Biochemist: How does a small helical binder grip a surface where leucines, a proline and aromatic rings lie among charges of both signs? That is the problem at this site on a bacterial 5'-deoxynucleotidase.

The target sequence is: MTGQVADLLFEAKFLKEIPRSGFQFLGAGKESVAEHSFMTVFIAFVLSTMEPEIDARKLVAMCIVHDLPESRIGDLNNVQKAYVKANETRALEDLGGTSSLKAGIAGLLSEFNAGTSAEARLAKDADQLGLILELKDLIDKGYAPAHKWLPYVLDRLQTGSGRQIADEILATERDRWWMKNYLDSPESSL

The 65-residue minibinder starts as: SFYLTREETREAGTKAEWLRARLRKALEQPGISPEVRRQIEAALADPSDDEEELSAALRAYFFSQ

Modelled complex:
Amino acid sequence: MTGQVADLLFEAKFLKEIPRSGFQFLGAGKESVAEHSFMTVFIAFVLSTMEPEIDARKLVAMCIVHDLPESRIGDLNNVQKAYVKANETRALEDLGGTSSLKAGIAGLLSEFNAGTSAEARLAKDADQLGLILELKDLIDKGYAPAHKWLPYVLDRLQTGSGRQIADEILATERDRWWMKNYLDSPESSL
Amino acid sequence: SFYLTREETREAGTKAEWLRARLRKALEQPGISPEVRRQIEAALADPSDDEEELSAALRAYFFSQ
């Protein structure tokens, strides 16, 4: 079928238009599903360098596709989930792509959702670390309500590597990576 | 500081150990309310490694901030 892969690519592209839920309740911040997915994949790459025994290719691929069904379903918040039951099985069946590509995506999503493999546990942590990074950014900007969310997200972390990265995020000022250039200058000024 | 060092994180091999380490750091922070302090101290004194008790104490700390 001509265009099967292109249909999938346009569907994935649409994740740029899907807002992440949760920020509505937090009262600050915003993020698309596509932006979230990039950060999740990047954090998963970092975690893979700390975990030499895992299948890094599978970990990264799992993170790439973990929210793909949200192109059709959206990112339902916890209040909506009490009234709306998403048909994720049908969303996966209706994905574009070749039969082989669709089967691969379904297998990755099944493993991610089960959450029991070493790779799936790291992928779940990468997902939560993305939110922890957003919360820390808000805290450093002075948004006190983000403090209330942190313990719940921290409690979801499943791996030692995930907890180590969380601790590092929390110990680091959001602007240190570029602000240190002024601190190392003979004439520190902003 | 509330934050764990890299070595402290590495030494906390379980979730319970990690939660205990964070709770000990919370006790070091200024301005902790007497009620939250007592809850943290009670959780740390319980040898059972009850992750929900430890997590609840950490939530109480963050809510008081």

Structural biologist: It has to cover nonpolar surface without stranding charges away from water. All structures and binding effects here are computed, not measured. Each variant is compared with the baseline, the best design up to that point.

Biochemist: What does K15T do, in the binder's first helix?

Structural biologist: The starting design has no reliable placement on the target, so Lys15 has no assignable partners. The predicted effect is negative. The threonine variant is just as hard to place, leaving the cause unclear.

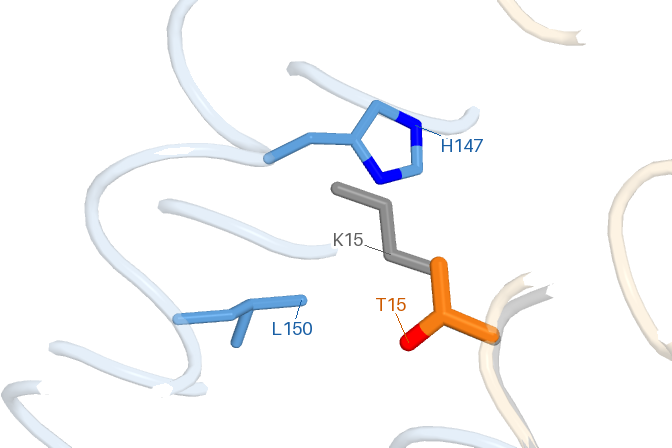
K15T is overlaid near target His147 and Leu150, with the old side chain gray, the new one orange and target residues blue. Only one of the repeated predictions is pictured each time, with dashes for its possible hydrogen bonds; only those that persist from model to model count as bonds in the text.

Biochemist: And E11R + F62L?

Structural biologist: Binder Glu11, in helix one, and Phe62, in helix three, also lack dependable contacts. Together the swaps have a negative predicted effect. No clear binding mode emerges, and neither swap can be singled out.

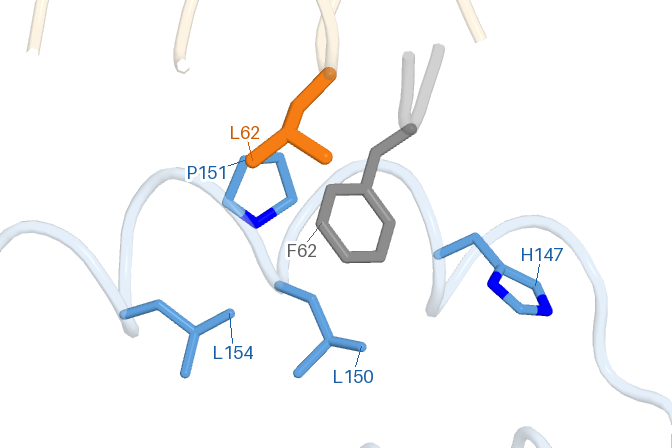
F62L is shown with target His147, Leu150, Pro151 and Leu154.

Biochemist: What about K15R?

Structural biologist: This keeps the charge of binder Lys15, whose partners remain undefined. The prediction is negative, and the docking stays too uncertain to say why.

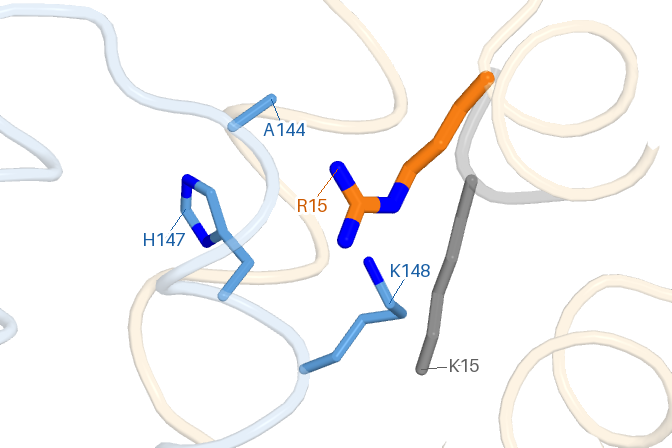
K15R is overlaid near target Ala144, His147 and Lys148.

Biochemist: How does T14E + F62Y fare?

Structural biologist: Neither Thr14, in the binder's first helix, nor Phe62 has an established partner. The predicted effect is positive, and this becomes the baseline. The binder now has a credible placement, with Tyr62 against target Leu150 and Pro151 and Glu14 grazing target Arg163. Tyrosine may suit that nonpolar patch while its hydroxyl tolerates water, but the swaps share the credit.

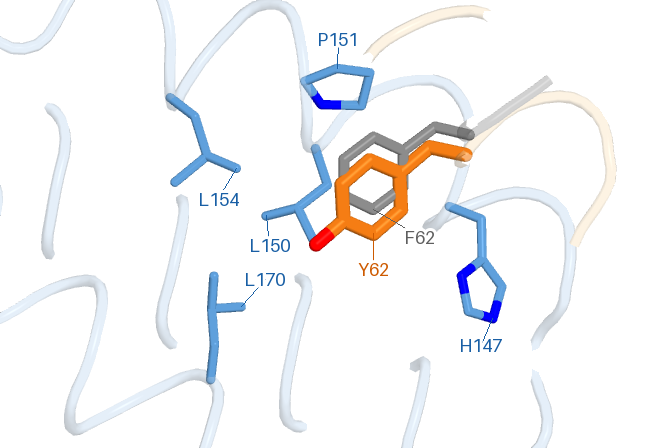
F62Y appears among target His147, Leu150, Pro151, Leu154 and Leu170.

Biochemist: From there, what about K15I + F63Q?

Structural biologist: Binder Lys15 forms a salt bridge with target Asp155, hydrogen-bonds to its backbone and touches target Arg163. Phe63, in helix three, rests on target Lys148 and Tyr152. The predicted effect is strongly negative, and the placement becomes uncertain. Isoleucine cannot make lysine's polar bonds and glutamine has no ring, so either loss could be responsible.

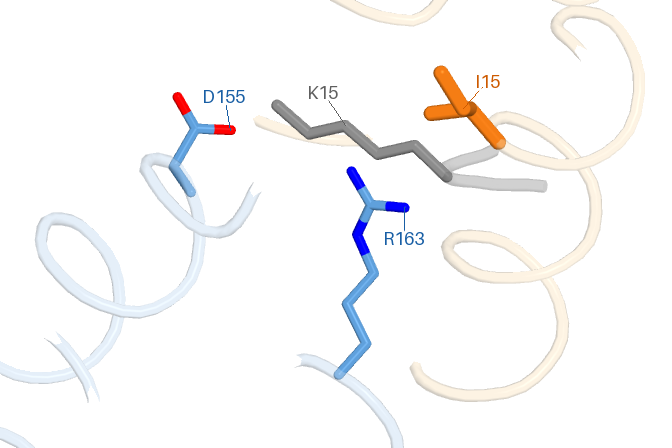
K15I is superimposed on the earlier pose beside target Asp155 and Arg163.

Biochemist: What happens with E11R alone?

Structural biologist: Binder Glu11 makes a salt bridge with target Arg121. Reversing its charge has a strongly positive predicted effect, and the swap is carried forward. Arg11 lies against Arg121 despite their like charges. Arginines can stack their flat guanidinium groups, which might help, though the contacts hardly explain so large a gain. The earlier variant containing E11R also carried F62L and came from a different baseline.

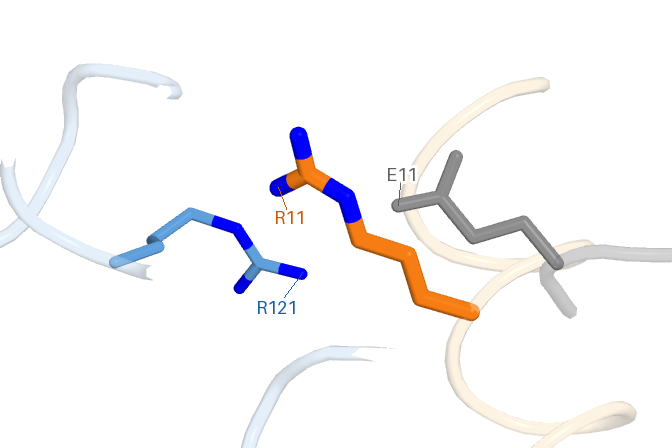
E11R is shown beside target Arg121.

Biochemist: And R22L, further along that helix?

Structural biologist: Binder Arg22 forms a salt bridge with target Asp167. The swap comes out strongly negative in the prediction. Leucine only brushes target Asp167 and Leu170, probably a poor return for giving up a charge pair.

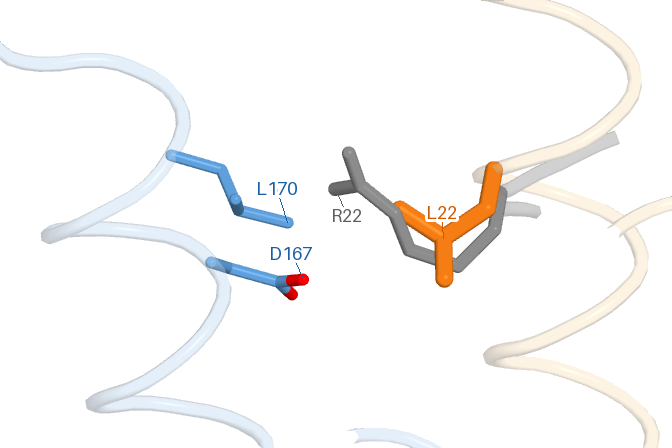
R22L is drawn with target Asp167 and Leu170.

Biochemist: What does K25R do?

Structural biologist: Binder Lys25, also in helix one, has no lasting contact with the target. The predicted effect is neutral, so the baseline stands. Arginine finds no regular partner either, which fits an exchange of similar residues outside the interface.

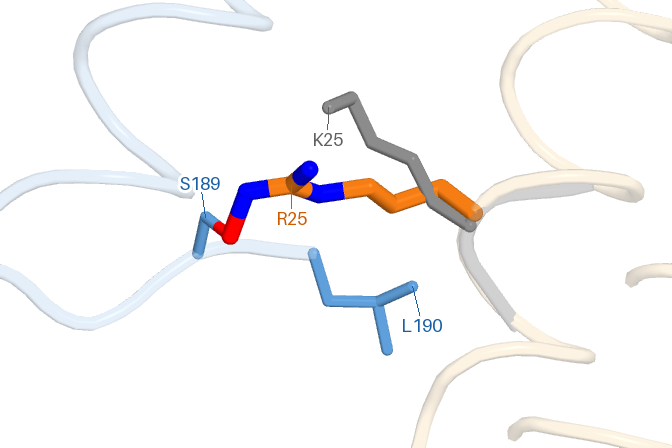
K25R appears with target Ser189 and Leu190.

Biochemist: How about R11S + R59M?

Structural biologist: Binder Arg11 leans on target Arg121, while Arg59, in helix three, lies across target Pro151 and Tyr152. A large negative effect is predicted, with no trustworthy docking. Serine may be too short to reach, or methionine may be a poor substitute for arginine's flat, charged end. The pair leaves that open.

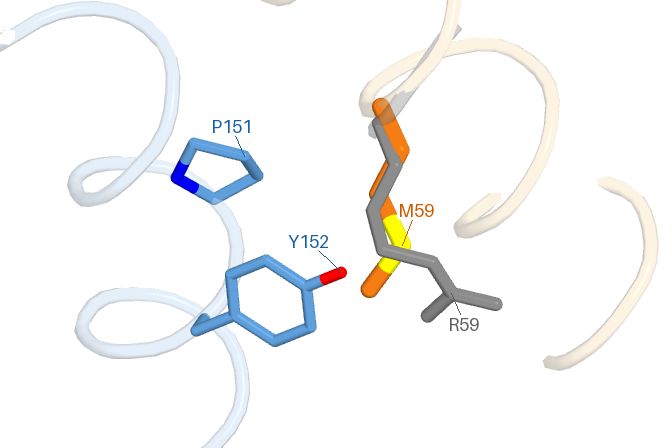
R59M is shown with target Pro151 and Tyr152.

Biochemist: And R22N?

Structural biologist: This replaces the binder arginine paired with target Asp167. The predicted effect is strongly negative, and the complex is no longer well defined. Asparagine is polar but short and uncharged, suggesting that polarity alone cannot replace the salt bridge.

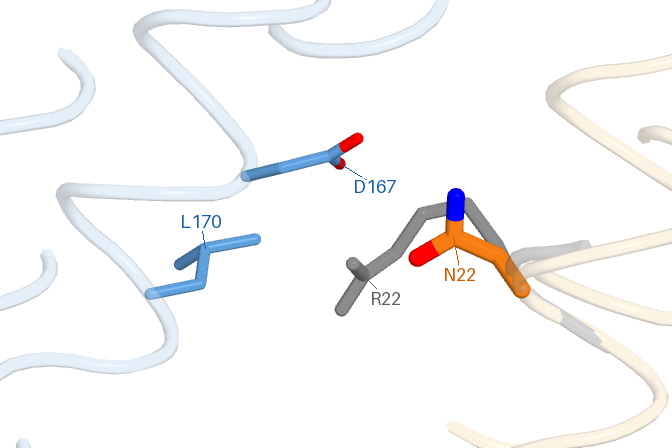
R22N is drawn beside target Asp167 and Leu170.

Biochemist: What about F2Y, near the binder's amino terminus?

Structural biologist: Phe2 makes no persistent target contact. The predicted effect is positive, so Tyr2 joins the baseline. It has no regular partner either, but binder Tyr62 now reaches target Leu154, and binder Glu51 comes near the like-charged target Asp155. A shift in seating may be involved, but no direct contact explains the gain.

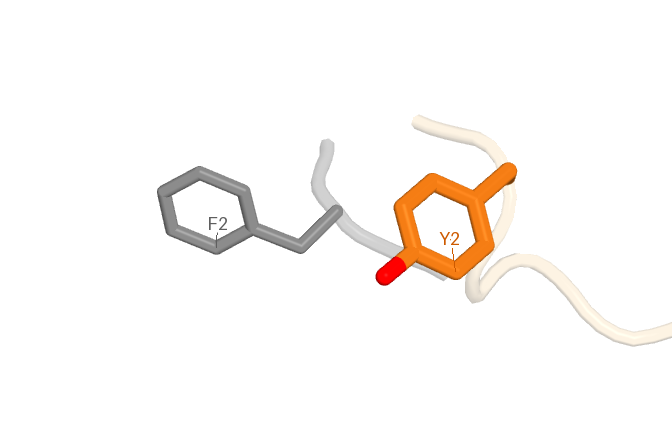
F2Y is overlaid on the new pose, with no target residue near enough to draw.

Biochemist: And I32L?

Structural biologist: Ile32 sits in a binder loop and does not consistently meet the target. The prediction is essentially unchanged, and isoleucine stays. Leucine also remains off the interface, presumably why its different branching matters little.

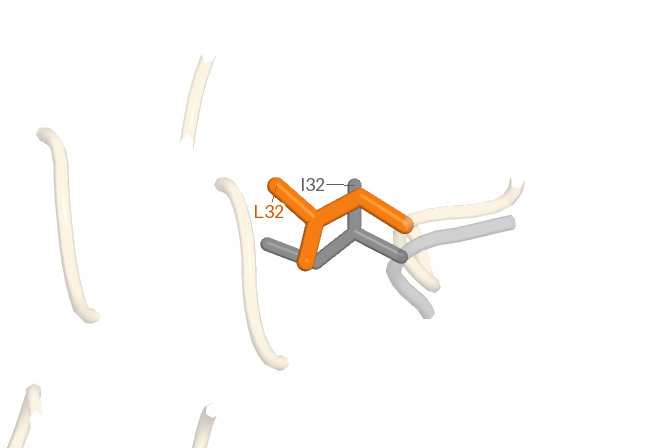
I32L is shown with no target residue in drawing range.

Biochemist: What comes of Y62E + Q65V?

Structural biologist: Binder Tyr62 covers target His147, Leu150, Pro151 and Leu154, and Gln65, at the binder's tail, touches the same histidine. The pair's predicted effect is strongly negative, leaving no reliable placement. A carboxylate is plausibly costly on that largely nonpolar patch, although the valine may contribute.

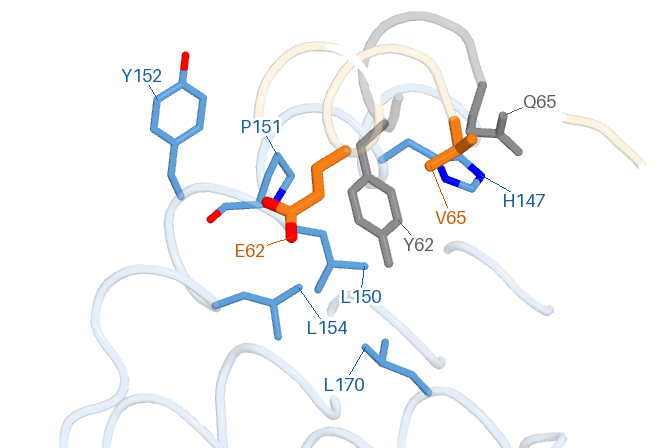
Y62E + Q65V is superimposed on the earlier pose near target His147, Leu150, Pro151 and Leu154.

Biochemist: And W18K + Y62D?

Structural biologist: Trp18, in the binder's first helix, nestles against target Leu154, Leu157, Arg163 and Asp167, and hydrogen-bonds to that aspartate. Tyr62 occupies the neighbouring patch around target Leu150. Here the prediction is strongly negative, and new contacts cannot be assigned. Trading both rings for charges probably removes much of the nonpolar packing, though their shares are unknown.

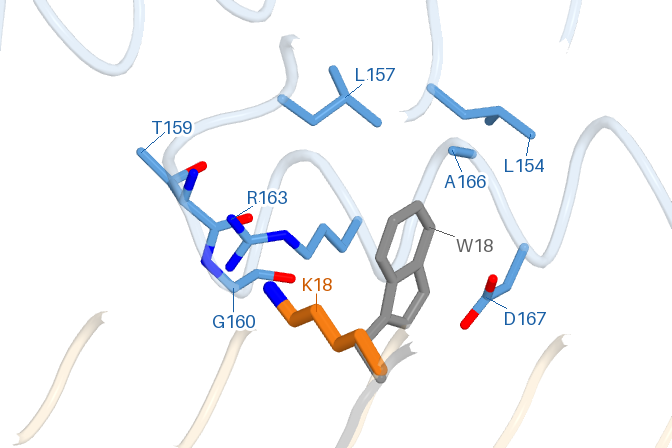
W18K is superimposed on the earlier pose among target Leu154, Leu157, Arg163 and Asp167.

Biochemist: How does G13K + S55K fare?

Structural biologist: Binder Gly13, in helix one, has no stable target partner, while Ser55, in helix three, hydrogen-bonds to target Asp155. A positive effect is predicted, and both swaps enter the baseline. Lys55 lies against Asp155 and forms a salt bridge, while binder Lys15 loses its packing there but keeps its polar bonds. Lys13 finds no partner. The new charge pair may help, but so may replacing glycine with a better helix former.

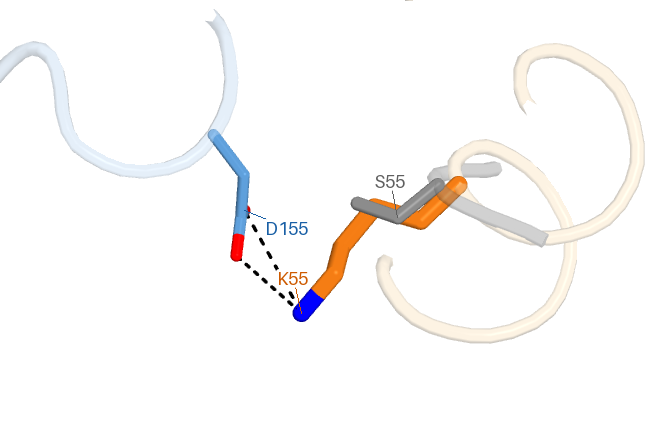
S55K appears beside target Asp155.

Biochemist: Then what does K55H do?

Structural biologist: It replaces the binder lysine just paired with target Asp155. The predicted effect is neutral, and Lys55 is retained. Histidine touches target Pro151 and Asp155 and hydrogen-bonds to the proline's backbone, which may offset the lost salt bridge.

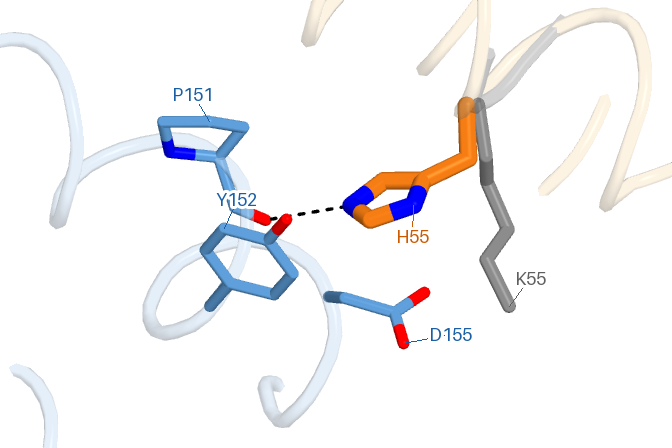
K55H is drawn with target Pro151, Tyr152 and Asp155.

Biochemist: What about R22V?

Structural biologist: Binder Arg22 still pairs with target Asp167. For valine, the predicted effect is negative. It only skims that aspartate, and binder Trp18 loses its packing there, although binder Leu58 gains contact with target Pro151. Like leucine and asparagine, valine lacks arginine's reach and charge, the likely common cause.

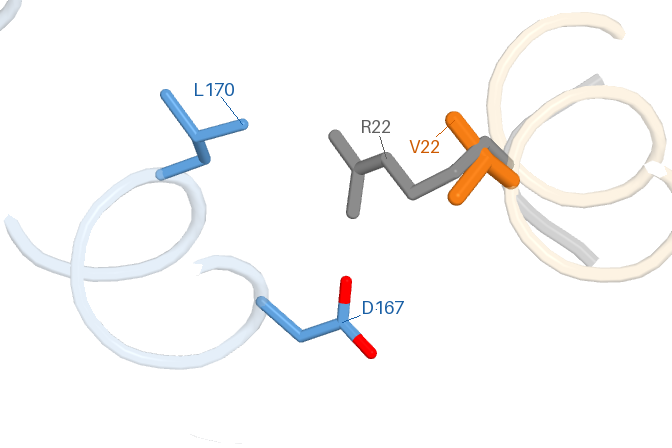
R22V is shown with target Asp167 and Leu170.

Biochemist: And R11E + W18Q?

Structural biologist: Binder Arg11 rests on target Arg121, and Trp18 spans target Leu154, Leu157, Arg163 and Asp167. The predicted effect is strongly negative, with no dependable binding mode. This undoes a favorable swap and removes a broad ring. An earlier baseline docks credibly with Glu11, which hints that losing tryptophan matters, but no variant isolates it.

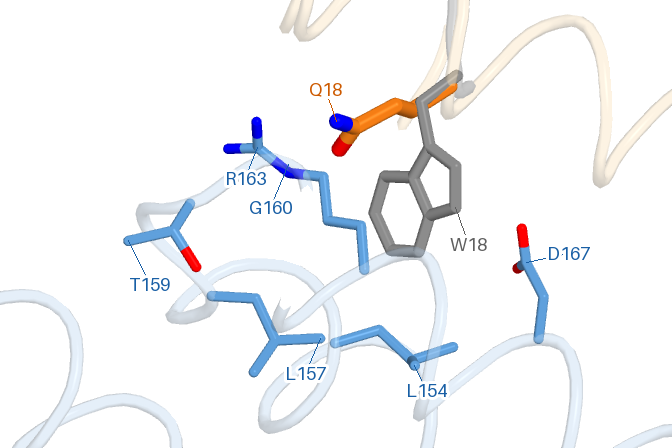
W18Q is superimposed on the earlier pose near target Leu154, Leu157, Arg163 and Asp167.

Biochemist: Which design comes out best overall?

Structural biologist: The one carrying F2Y + E11R + G13K + T14E + S55K + F62Y. Relative to the start, the predicted effect is strongly positive, and the interface is modelled with confidence.

Its sequence is: SYYLTREETRRAKEKAEWLRARLRKALEQPGISPEVRRQIEAALADPSDDEEELKAALRAYYFSQ

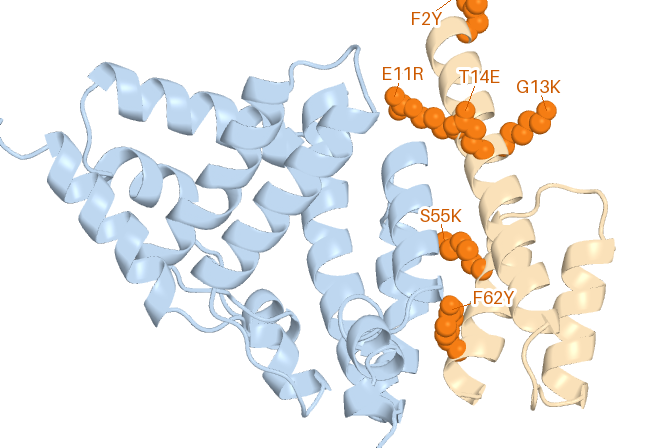
The whole final complex shows the target in pale blue and the binder in pale orange, with side chains that differ from the start as orange spheres.

Biochemist: So what does this target want from a binder?

Structural biologist: The predictions favor aromatic packing from two helices, bordered by long, positively charged side chains. Binder Trp18 covers target Leu154 and Leu157, Tyr62 covers target His147, Leu150 and Pro151, and Arg59 and Phe63 share target Tyr152. Support for these comes from contacts and paired swaps, so their individual worth is uncertain.

The clearest single-swap preferences at the interface are arginine at binder position 22, for target Asp167, and at position 11, against target Arg121. Target Asp155 is served by binder Lys15 and Lys55, with histidine doing about as well at 55. Tyrosine is favored at binder position 2 without an evident direct contact.

The predictions disfavor shorter, uncharged residues at binder position 22 and variants that trade the interface rings for charged or small polar groups. They also argue against choosing by charge alone, since target Arg121 is better matched here by another arginine than by glutamate.